The target is a protein adenylyltransferase, an enzyme that attaches AMP to proteins. The site considered here combines a largely hydrophobic helical surface with acidic strand residues and neighbouring loops, and the binder is a 94-residue minibinder.

Target sequence: MSYNPDLEIYRKKLRKMLPQLEDRYNVKYIGLFGSYVRGEQTTESDLDILVEFSKTPTLFQFINLENYLSDTLGIKVDLVMKDSLKPNIGKYILNEVRAV

Starting binder sequence: MSERERALERIDELLRLLGRMKEARGREKVGFEAPEMYKNPEKRRRDVEELMRETGLSAEQVLRQLVRKSMPAARRYAERVGDEEVRRFFEEFE

Folding the sequences together gives this model.
Amino acid sequence: MSYNPDLEIYRKKLRKMLPQLEDRYNVKYIGLFGSYVRGEQTTESDLDILVEFSKTPTLFQFINLENYLSDTLGIKVDLVMKDSLKPNIGKYILNEVRAV
Amino acid sequence: MSERERALERIDELLRLLGRMKEARGREKVGFEAPEMYKNPEKRRRDVEELMRETGLSAEQVLRQLVRKSMPAARRYAERVGDEEVRRFFEEFE
């Protein structure tokens, strides 16, 4: 089943946050990948978020964004920069990612 | 060594450890690396200095805030992986 209610709850919350993410955090793109997209999540699963920025963040801006997302969504977020993907394996992530 | 210099050194150690946590996560979850800003010592120092300038916080205040923000994830990681360096670092702040 391609419908995942938990995924859609987080996706909708992120969509409402888009203006703030763009304005305050320079987020250009944000998508979901990993176990939630594949329907393989457990109660211990992190929410995997792929992000791209219009301006390279400082380390602190990145940490703050990750914490802000975790706090707001109520789940541990694993924030991944598109620039941090390894060339070959990164294409698998890019093929599965679901844009917010 | 001055108190400021000691605090900056502790911040750099923390950021290196956080980068190691991210790298370990990347290996577990199929092929991402820690962001470059965790891996480059000069970038780490520059980002810290920028934060201090923007916020007016001292190095000690920055260290305490970063520890507070990182503690939950660091505890989970250290328990899961058995990383004693991370465990010992954060135990100093409990």

All structures and binding outcomes here are computed, not measured.

## Mutant 1: Ala34Thr

The binder's loop residue Ala34 only grazes target Ser84. Does Ala34Thr reduce the binder's predicted affinity?

Prediction: No, affinity seems steady. Thr34 finds no lasting contact. Binder Tyr38 gains target Ile63, while binder Pro35 loses target Phe62 and Met81. The start remains the best design so far.

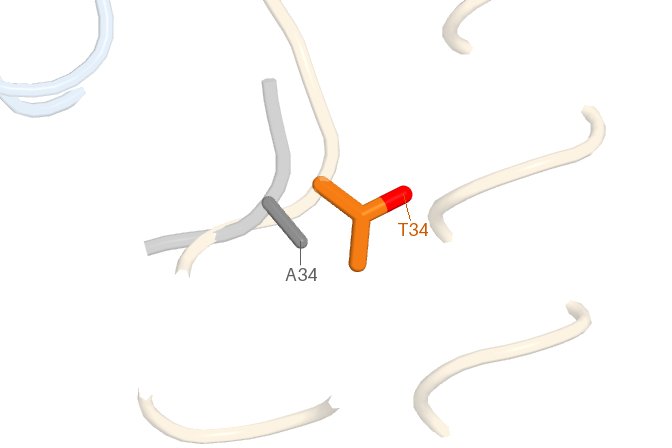
Ala34Thr, with the old side chain gray and the new one orange; target residues, blue in close-ups, are too distant to appear here. Dashes in these pictures mark polar contacts in a single prediction; the text counts only contacts that most of the models share.

## Mutant 2: Lys29Leu

In the binder's first helix, Lys29 forms a salt bridge with target Asp48. What net effect on binding is expected from Lys29Leu?

Prediction: Essentially none, so lysine stays. Leu29 rests against target Phe33 instead, and binder Arg25 loses its bridge to target Asp46. Hydrophobic contact may offset the lost charge pairs.

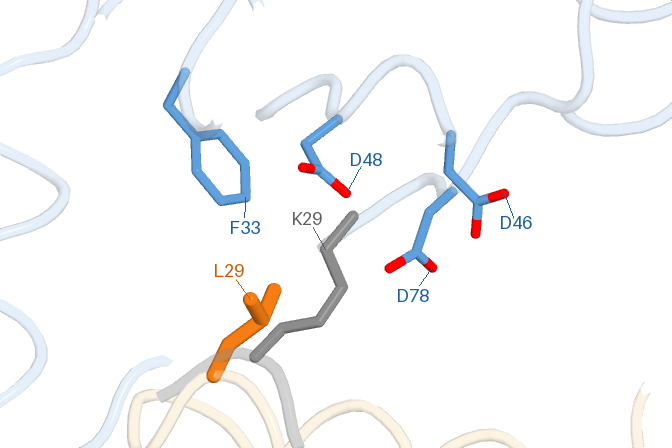
Lys29Leu with target Phe33, Asp46, Asp48 and Asp78.

## Mutant 3: Lys29Ile/Arg76Lys

Binder Lys29 pairs with target Asp48, while Arg76, in the binder's third helix, lies against the like-charged target Lys76. Could you say whether Lys29Ile/Arg76Lys is favourable for modelled binding?

Prediction: Neutral, and neither substitution is kept. Ile29 meets target Phe33, and the binder's new Lys76 just brushes target Glu44. Easing the apparent repulsion brings no evident benefit in this combination.

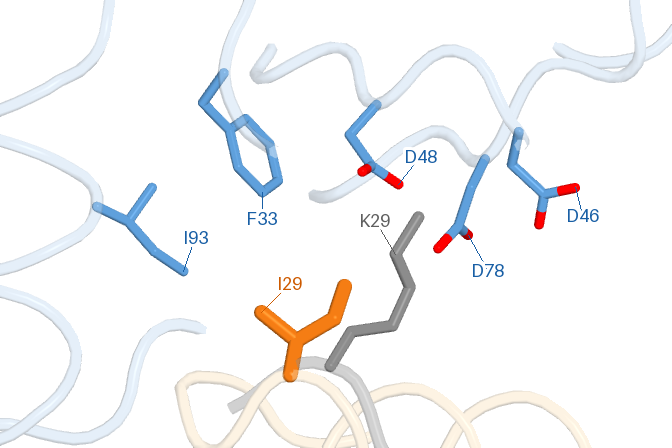
Lys29Ile with target Phe33, Asp46, Asp48, Asp78 and Ile93.

## Mutant 4: Arg25Lys

Arg25, in the binder's first helix, bridges target Asp46 and Asp78. If the best design so far acquires Arg25Lys, which way would predicted binding move?

Prediction: Probably nowhere, so arginine stays. Lys25 keeps the Asp46 bridge, touches Asp78 without bridging it and sits near the positive target Lys76. Arginine's fuller pairing seems dispensable.

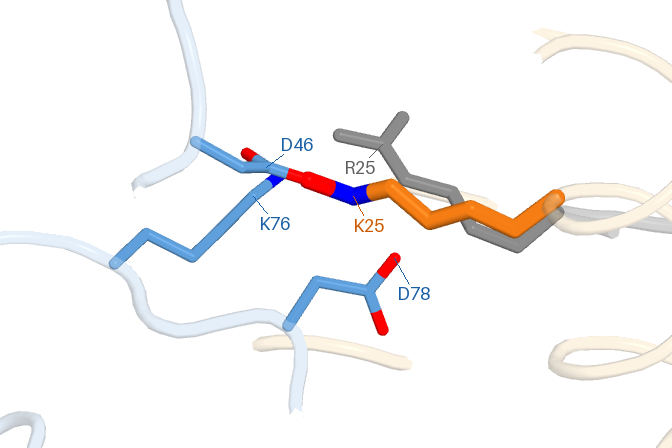
Arg25Lys with target Asp46, Lys76 and Asp78.

## Mutant 5: Gly31Tyr

The binder's loop residue Gly31 shares a backbone-to-backbone hydrogen bond with target Lys86. True or false: Gly31Tyr and the best design so far are predicted to bind about equally?

Prediction: True, and glycine is retained. Tyr31 preserves the bond and lies against target Phe33, Ile89 and Ile93. There appears to be room for a ring, but little reward.

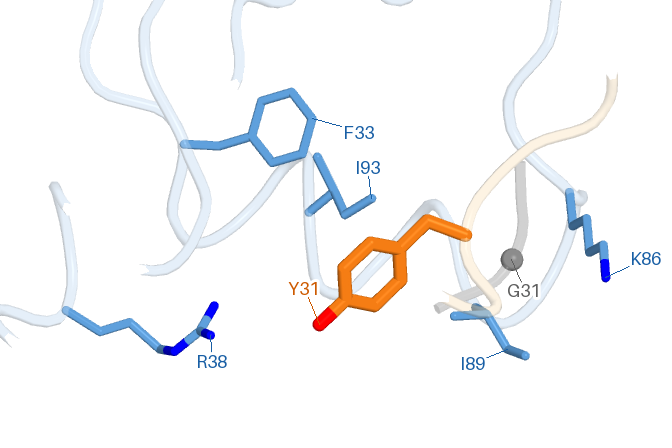
Gly31Tyr with target Phe33, Arg38, Lys86, Ile89 and Ile93.

## Mutant 6: Leu15Lys/Phe32Val

Leu15, in the binder's first helix, touches target Leu59, and Phe32, in its loop, sits against target Val80 and Leu85. Is computed binding diminished in Leu15Lys/Phe32Val?

Prediction: No, it is about the same, and the pair is set aside. Neither new residue can be placed reliably, so contacts cannot explain this tolerance.

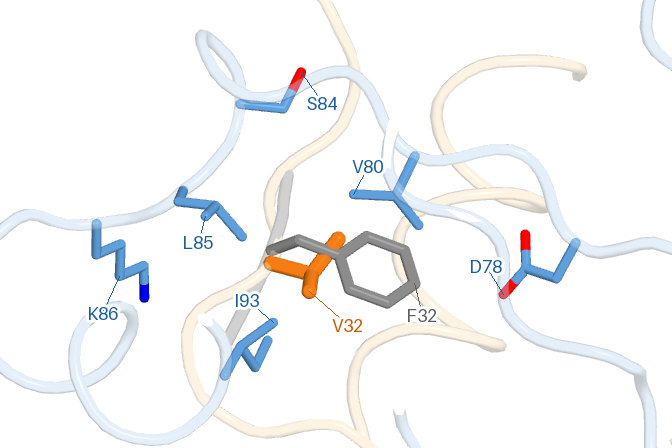
Phe32Val with target Asp78, Val80, Leu85 and their neighbours.

## Mutant 7: Lys69Asn

Lys69, in the binder's third helix, hydrogen-bonds to target Asn64. Does Lys69Asn lower the expected affinity?

Prediction: No, affinity seems to hold, and lysine stays. Asn69 merely skims target Asn67, suggesting that the bond to Asn64 contributes little.

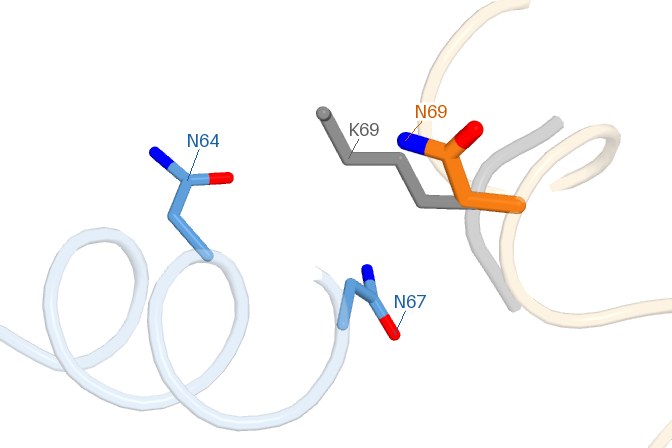
Lys69Asn with target Asn64 and Asn67.

## Mutant 8: Leu15Phe/Leu51Ile

Binder Leu15 contacts target Leu59, and Leu51, in the binder's second helix, contacts target Phe60. What is the net effect of Leu15Phe/Leu51Ile on modelled binding?

Prediction: No appreciable effect, so both leucines remain. The new residues keep the same partners. Among other shifts, binder Gln65 reaches target Phe60 while binder Met37 and Tyr38 lose some packing, so gains and losses may cancel.

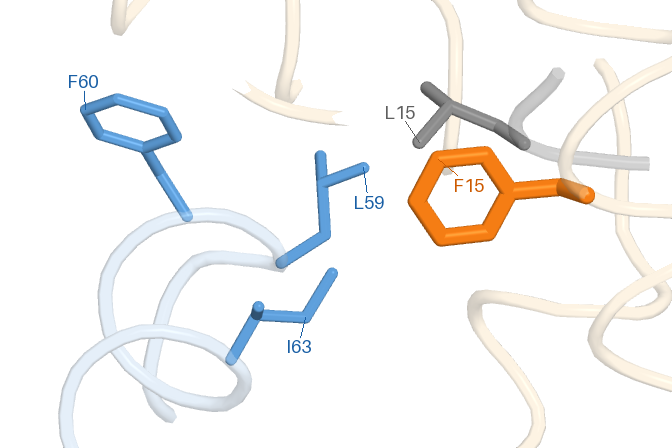
Leu15Phe with target Leu59, Phe60 and Ile63.

## Mutant 9: Phe32Tyr/Lys69Arg

Binder Phe32 lies against target Val80 and Leu85, and binder Lys69 bonds to target Asn64. Would you call Phe32Tyr/Lys69Arg favourable for predicted binding?

Prediction: Yes, strongly favourable, and this becomes the best design so far. Tyr32 keeps the ring's packing and adds a hydrogen bond to target Asp78. Arg69 lies along target Asn67, hydrogen-bonding to its side chain and backbone, and forms a salt bridge with target Asp71. The hydroxyl and the broad guanidinium group both plausibly help, but their contributions cannot be separated.

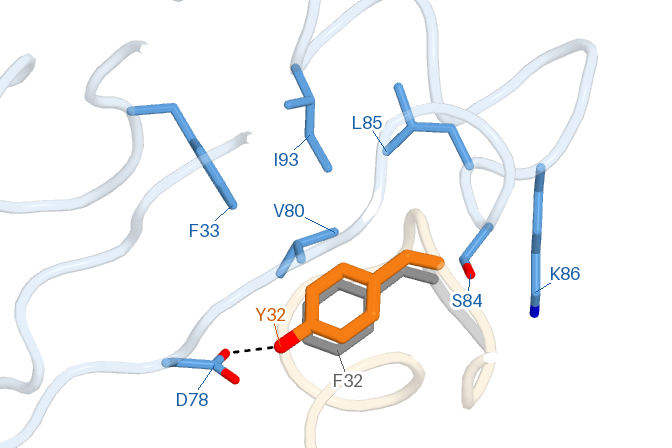
Phe32Tyr with target Asp78, Val80, Leu85 and their neighbours.

## Mutant 10: Leu51Tyr

Binder Leu51 rests on target Phe60. Suppose the best design so far acquires Leu51Tyr: where would computed binding go?

Prediction: Upward, most likely, and the substitution is carried forward. Tyr51 still meets Phe60, now joined by binder Val62, while binder Met37 loses target Thr58. An aromatic ring may enclose Phe60 better than leucine or the isoleucine tried in an earlier pair.

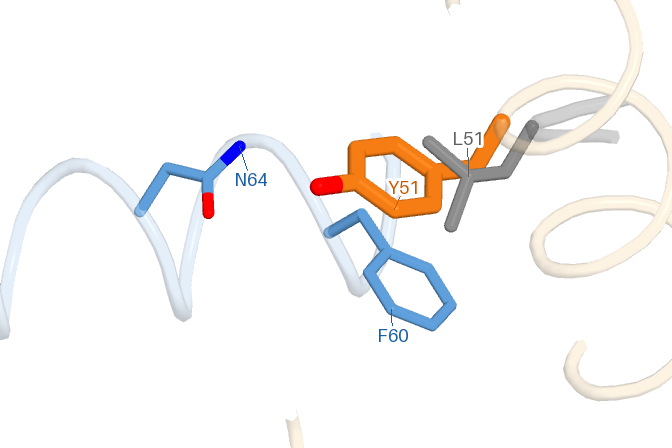
Leu51Tyr with target Phe60 and Asn64.

## Mutant 11: Val30Gly

The binder's loop residue Val30 leans on target Ile89. Claim: Val30Gly leaves predicted binding about the same. True or false?

Prediction: False; the mutant is expected to bind far better and becomes the best design so far. Gly30 hardly reaches target Ile89 and Ile93, so contacts do not explain the gain. Perhaps glycine permits a backbone turn that valine strains.

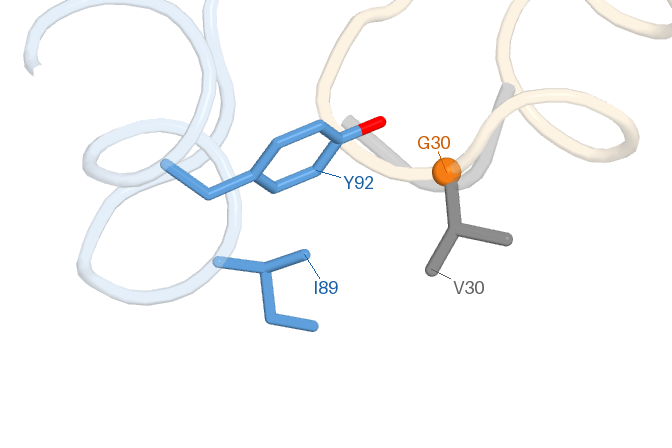
Val30Gly with target Ile89 and Tyr92.

## Mutant 12: Tyr32Met/Ala34Val

Binder Tyr32 bonds to target Asp78 and touches Val80 and Leu85, while binder Ala34 grazes target Ser84. Is modelled binding diminished in Tyr32Met/Ala34Val?

Prediction: Yes, diminished, and the pair is dropped. Met32 contacts target Phe33, Val80, Leu85 and Ile93 but lacks the Asp78 bond, and Val34 still only grazes Ser84. Binder Gly31 also loses its backbone bond to target Lys86. The missing hydrogen bonds may outweigh the extra packing, though neither substitution is tested alone.

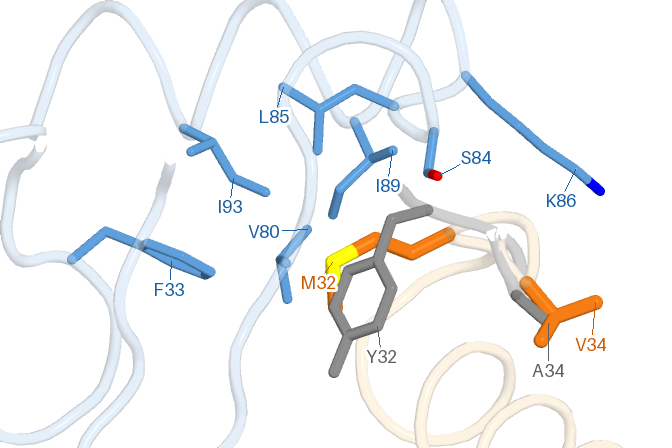
Tyr32Met/Ala34Val with target Phe33, Val80, Ser84, Leu85 and their neighbours.

## Mutant 13: Val48Tyr

Val48, in the binder's second helix, touches target Phe60. Does Val48Tyr reduce computed affinity?

Prediction: No, affinity seems steady, and valine stays. Tyr48 also touches Phe60, and binder Tyr38 gains target Ile63. Extra bulk here apparently adds little.

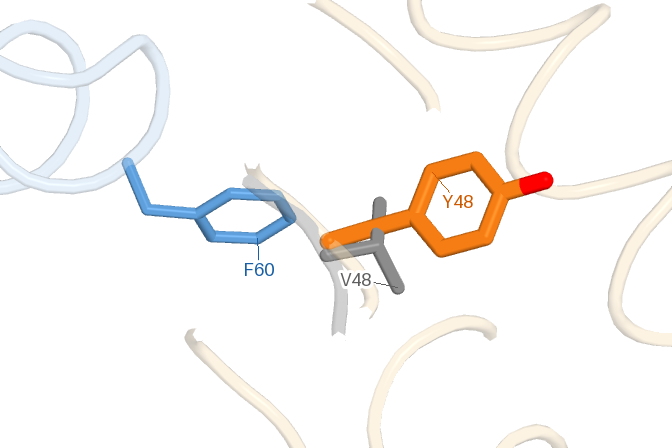
Val48Tyr with target Phe60.

## Mutant 14: Val48Ala

Consider binder Val48 again, against target Phe60. What is the predicted net effect of shrinking it with Val48Ala?

Prediction: No real change in binding, so valine remains. Ala48 still reaches Phe60, while binder Met37 gains target Pro57 and Thr58, and binder Tyr38 gains target Ile63. This position seems indifferent to size.

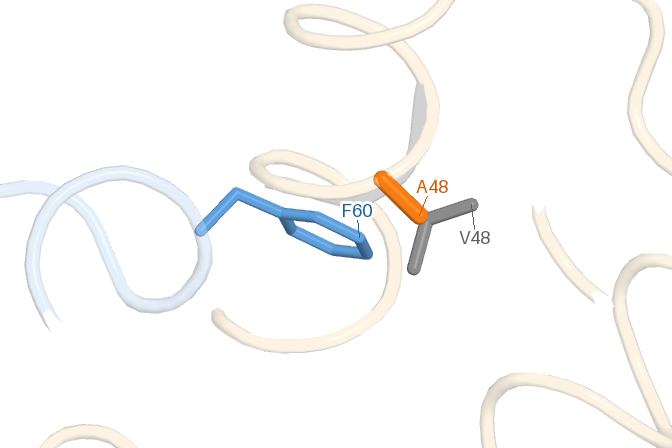
Val48Ala with target Phe60.

## Mutant 15: Asp47Ile/Arg69Lys

Asp47, in the binder's second helix, touches target Thr58 and Leu59 and hydrogen-bonds to the Leu59 backbone. Binder Arg69 engages target Asn67 and Asp71. Could you say whether Asp47Ile/Arg69Lys favours modelled binding?

Prediction: No, it is strongly unfavourable and is discarded. Ile47 contacts target Leu59 and Phe60 without the backbone bond, and Lys69 touches Asn67 with neither the hydrogen bonds nor the Asp71 bridge. Binder Leu15 also loses target Phe60, and binder Arg44 loses target Leu59. The lost polar interactions are a likely cause, but either substitution could dominate.

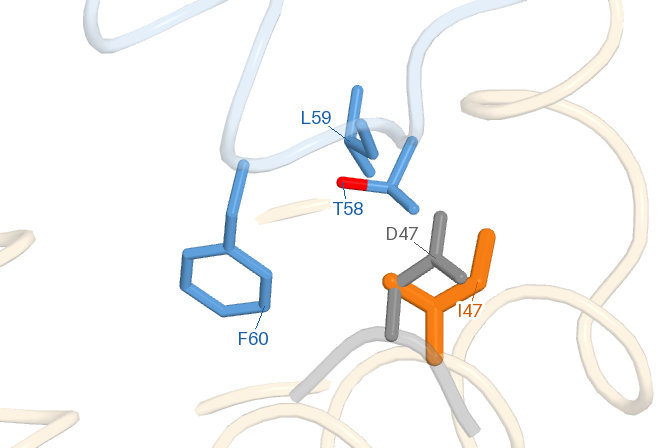
Asp47Ile with target Thr58, Leu59 and Phe60.

## Mutant 16: Met37Leu

The binder's loop residue Met37 nestles among target Leu59, Phe62 and Met81. If the best design so far takes on Met37Leu, which way would predicted binding move?

Prediction: It probably stays flat, and methionine is retained. Leu37 keeps those partners and adds target Pro57 and Thr58. Either hydrophobic side chain seems adequate.

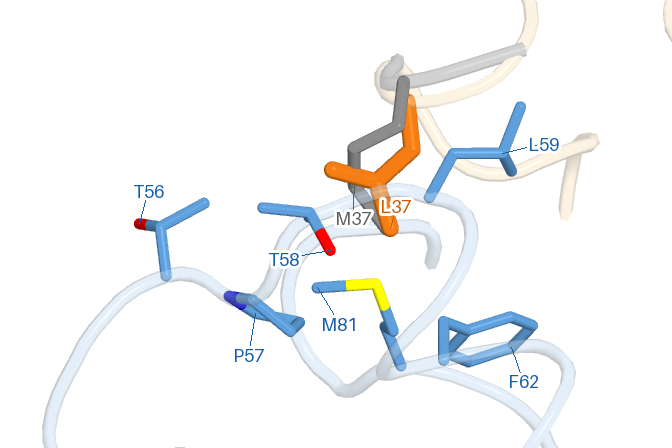
Met37Leu with target Thr56, Pro57, Thr58, Leu59, Phe62 and Met81.

## Mutant 17: Gly31Asp

Binder Gly31 holds its backbone bond to target Lys86. True or false: Gly31Asp and the best design so far are expected to bind about equally?

Prediction: False; the mutant is predicted to bind worse, so glycine stays. Asp31 keeps the bond and presses on target Ile93, while binder Arg25 gains contacts with target Asp46 and Asp48. Since tyrosine is tolerated here, albeit before Val30Gly, a charge beside a hydrophobic surface is a likelier problem than size.

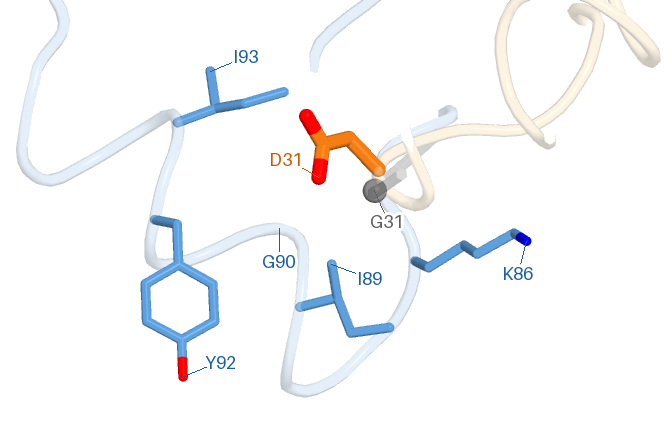
Gly31Asp with target Lys86, Ile89, Gly90, Tyr92 and Ile93.

## Mutant 18: Arg25Asn

Binder Arg25 forms salt bridges with target Asp46 and Asp78. Is computed binding diminished in Arg25Asn?

Prediction: No, it is essentially undiminished, and arginine stays. Asn25 scarcely reaches Asp78, but binder Lys29 picks up a bridge to Asp46, which may compensate.

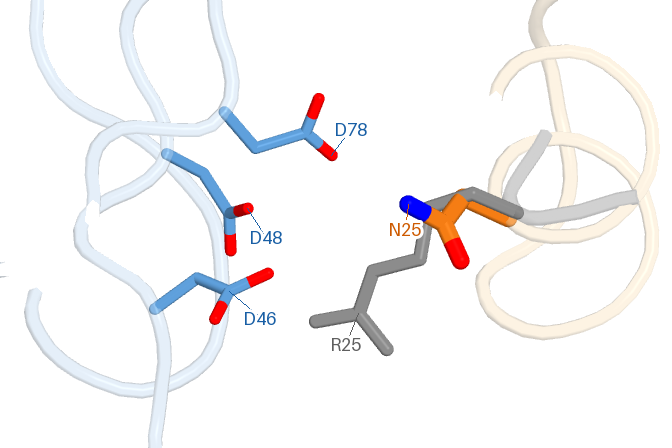
Arg25Asn with target Asp46, Asp48 and Asp78.

## What this target wants

The best design overall carries Val30Gly/Phe32Tyr/Leu51Tyr/Lys69Arg. It is predicted to bind far better than the start, with a confidently modelled interface.

Final binder sequence: MSERERALERIDELLRLLGRMKEARGREKGGYEAPEMYKNPEKRRRDVEEYMRETGLSAEQVLRQLVRRSMPAARRYAERVGDEEVRRFFEEFE

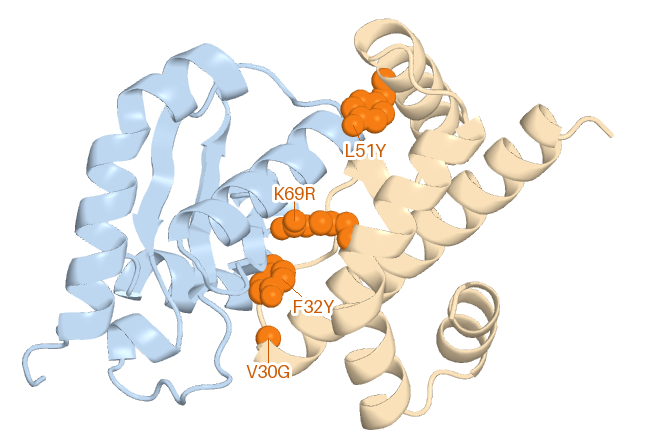
The final complex, with the target pale blue, the binder pale orange and the side chains that differ from the start as orange spheres.

The predictions favour a hydrophobic cover over target Leu59, Phe60, Phe62 and Met81, supplied by binder Leu15, Pro35, Met37, Tyr38, Val48, Val62, Leu66 and, preferably, a tyrosine at 51. Around it they favour well-placed polar groups: binder Tyr32 at target Asp78, binder Asp47 at the target Leu59 backbone, and binder Arg69 at target Asn67 and Asp71, although the evidence for these comes from paired substitutions. Binder Lys22 also bridges target Glu66 and Asp78, but is never varied.

In the binder's loop, the predictions favour glycine at 30, just ahead of the backbone bonds from Gly31 and Glu33 to target Lys86 and Ser84. Binder positions 25, 29, 34, 37 and 48 tolerate the single substitutions tried. The predictions argue against aspartate at 31, and against combinations that trade the hydrogen bonds at 32, 47 and 69 for packing alone.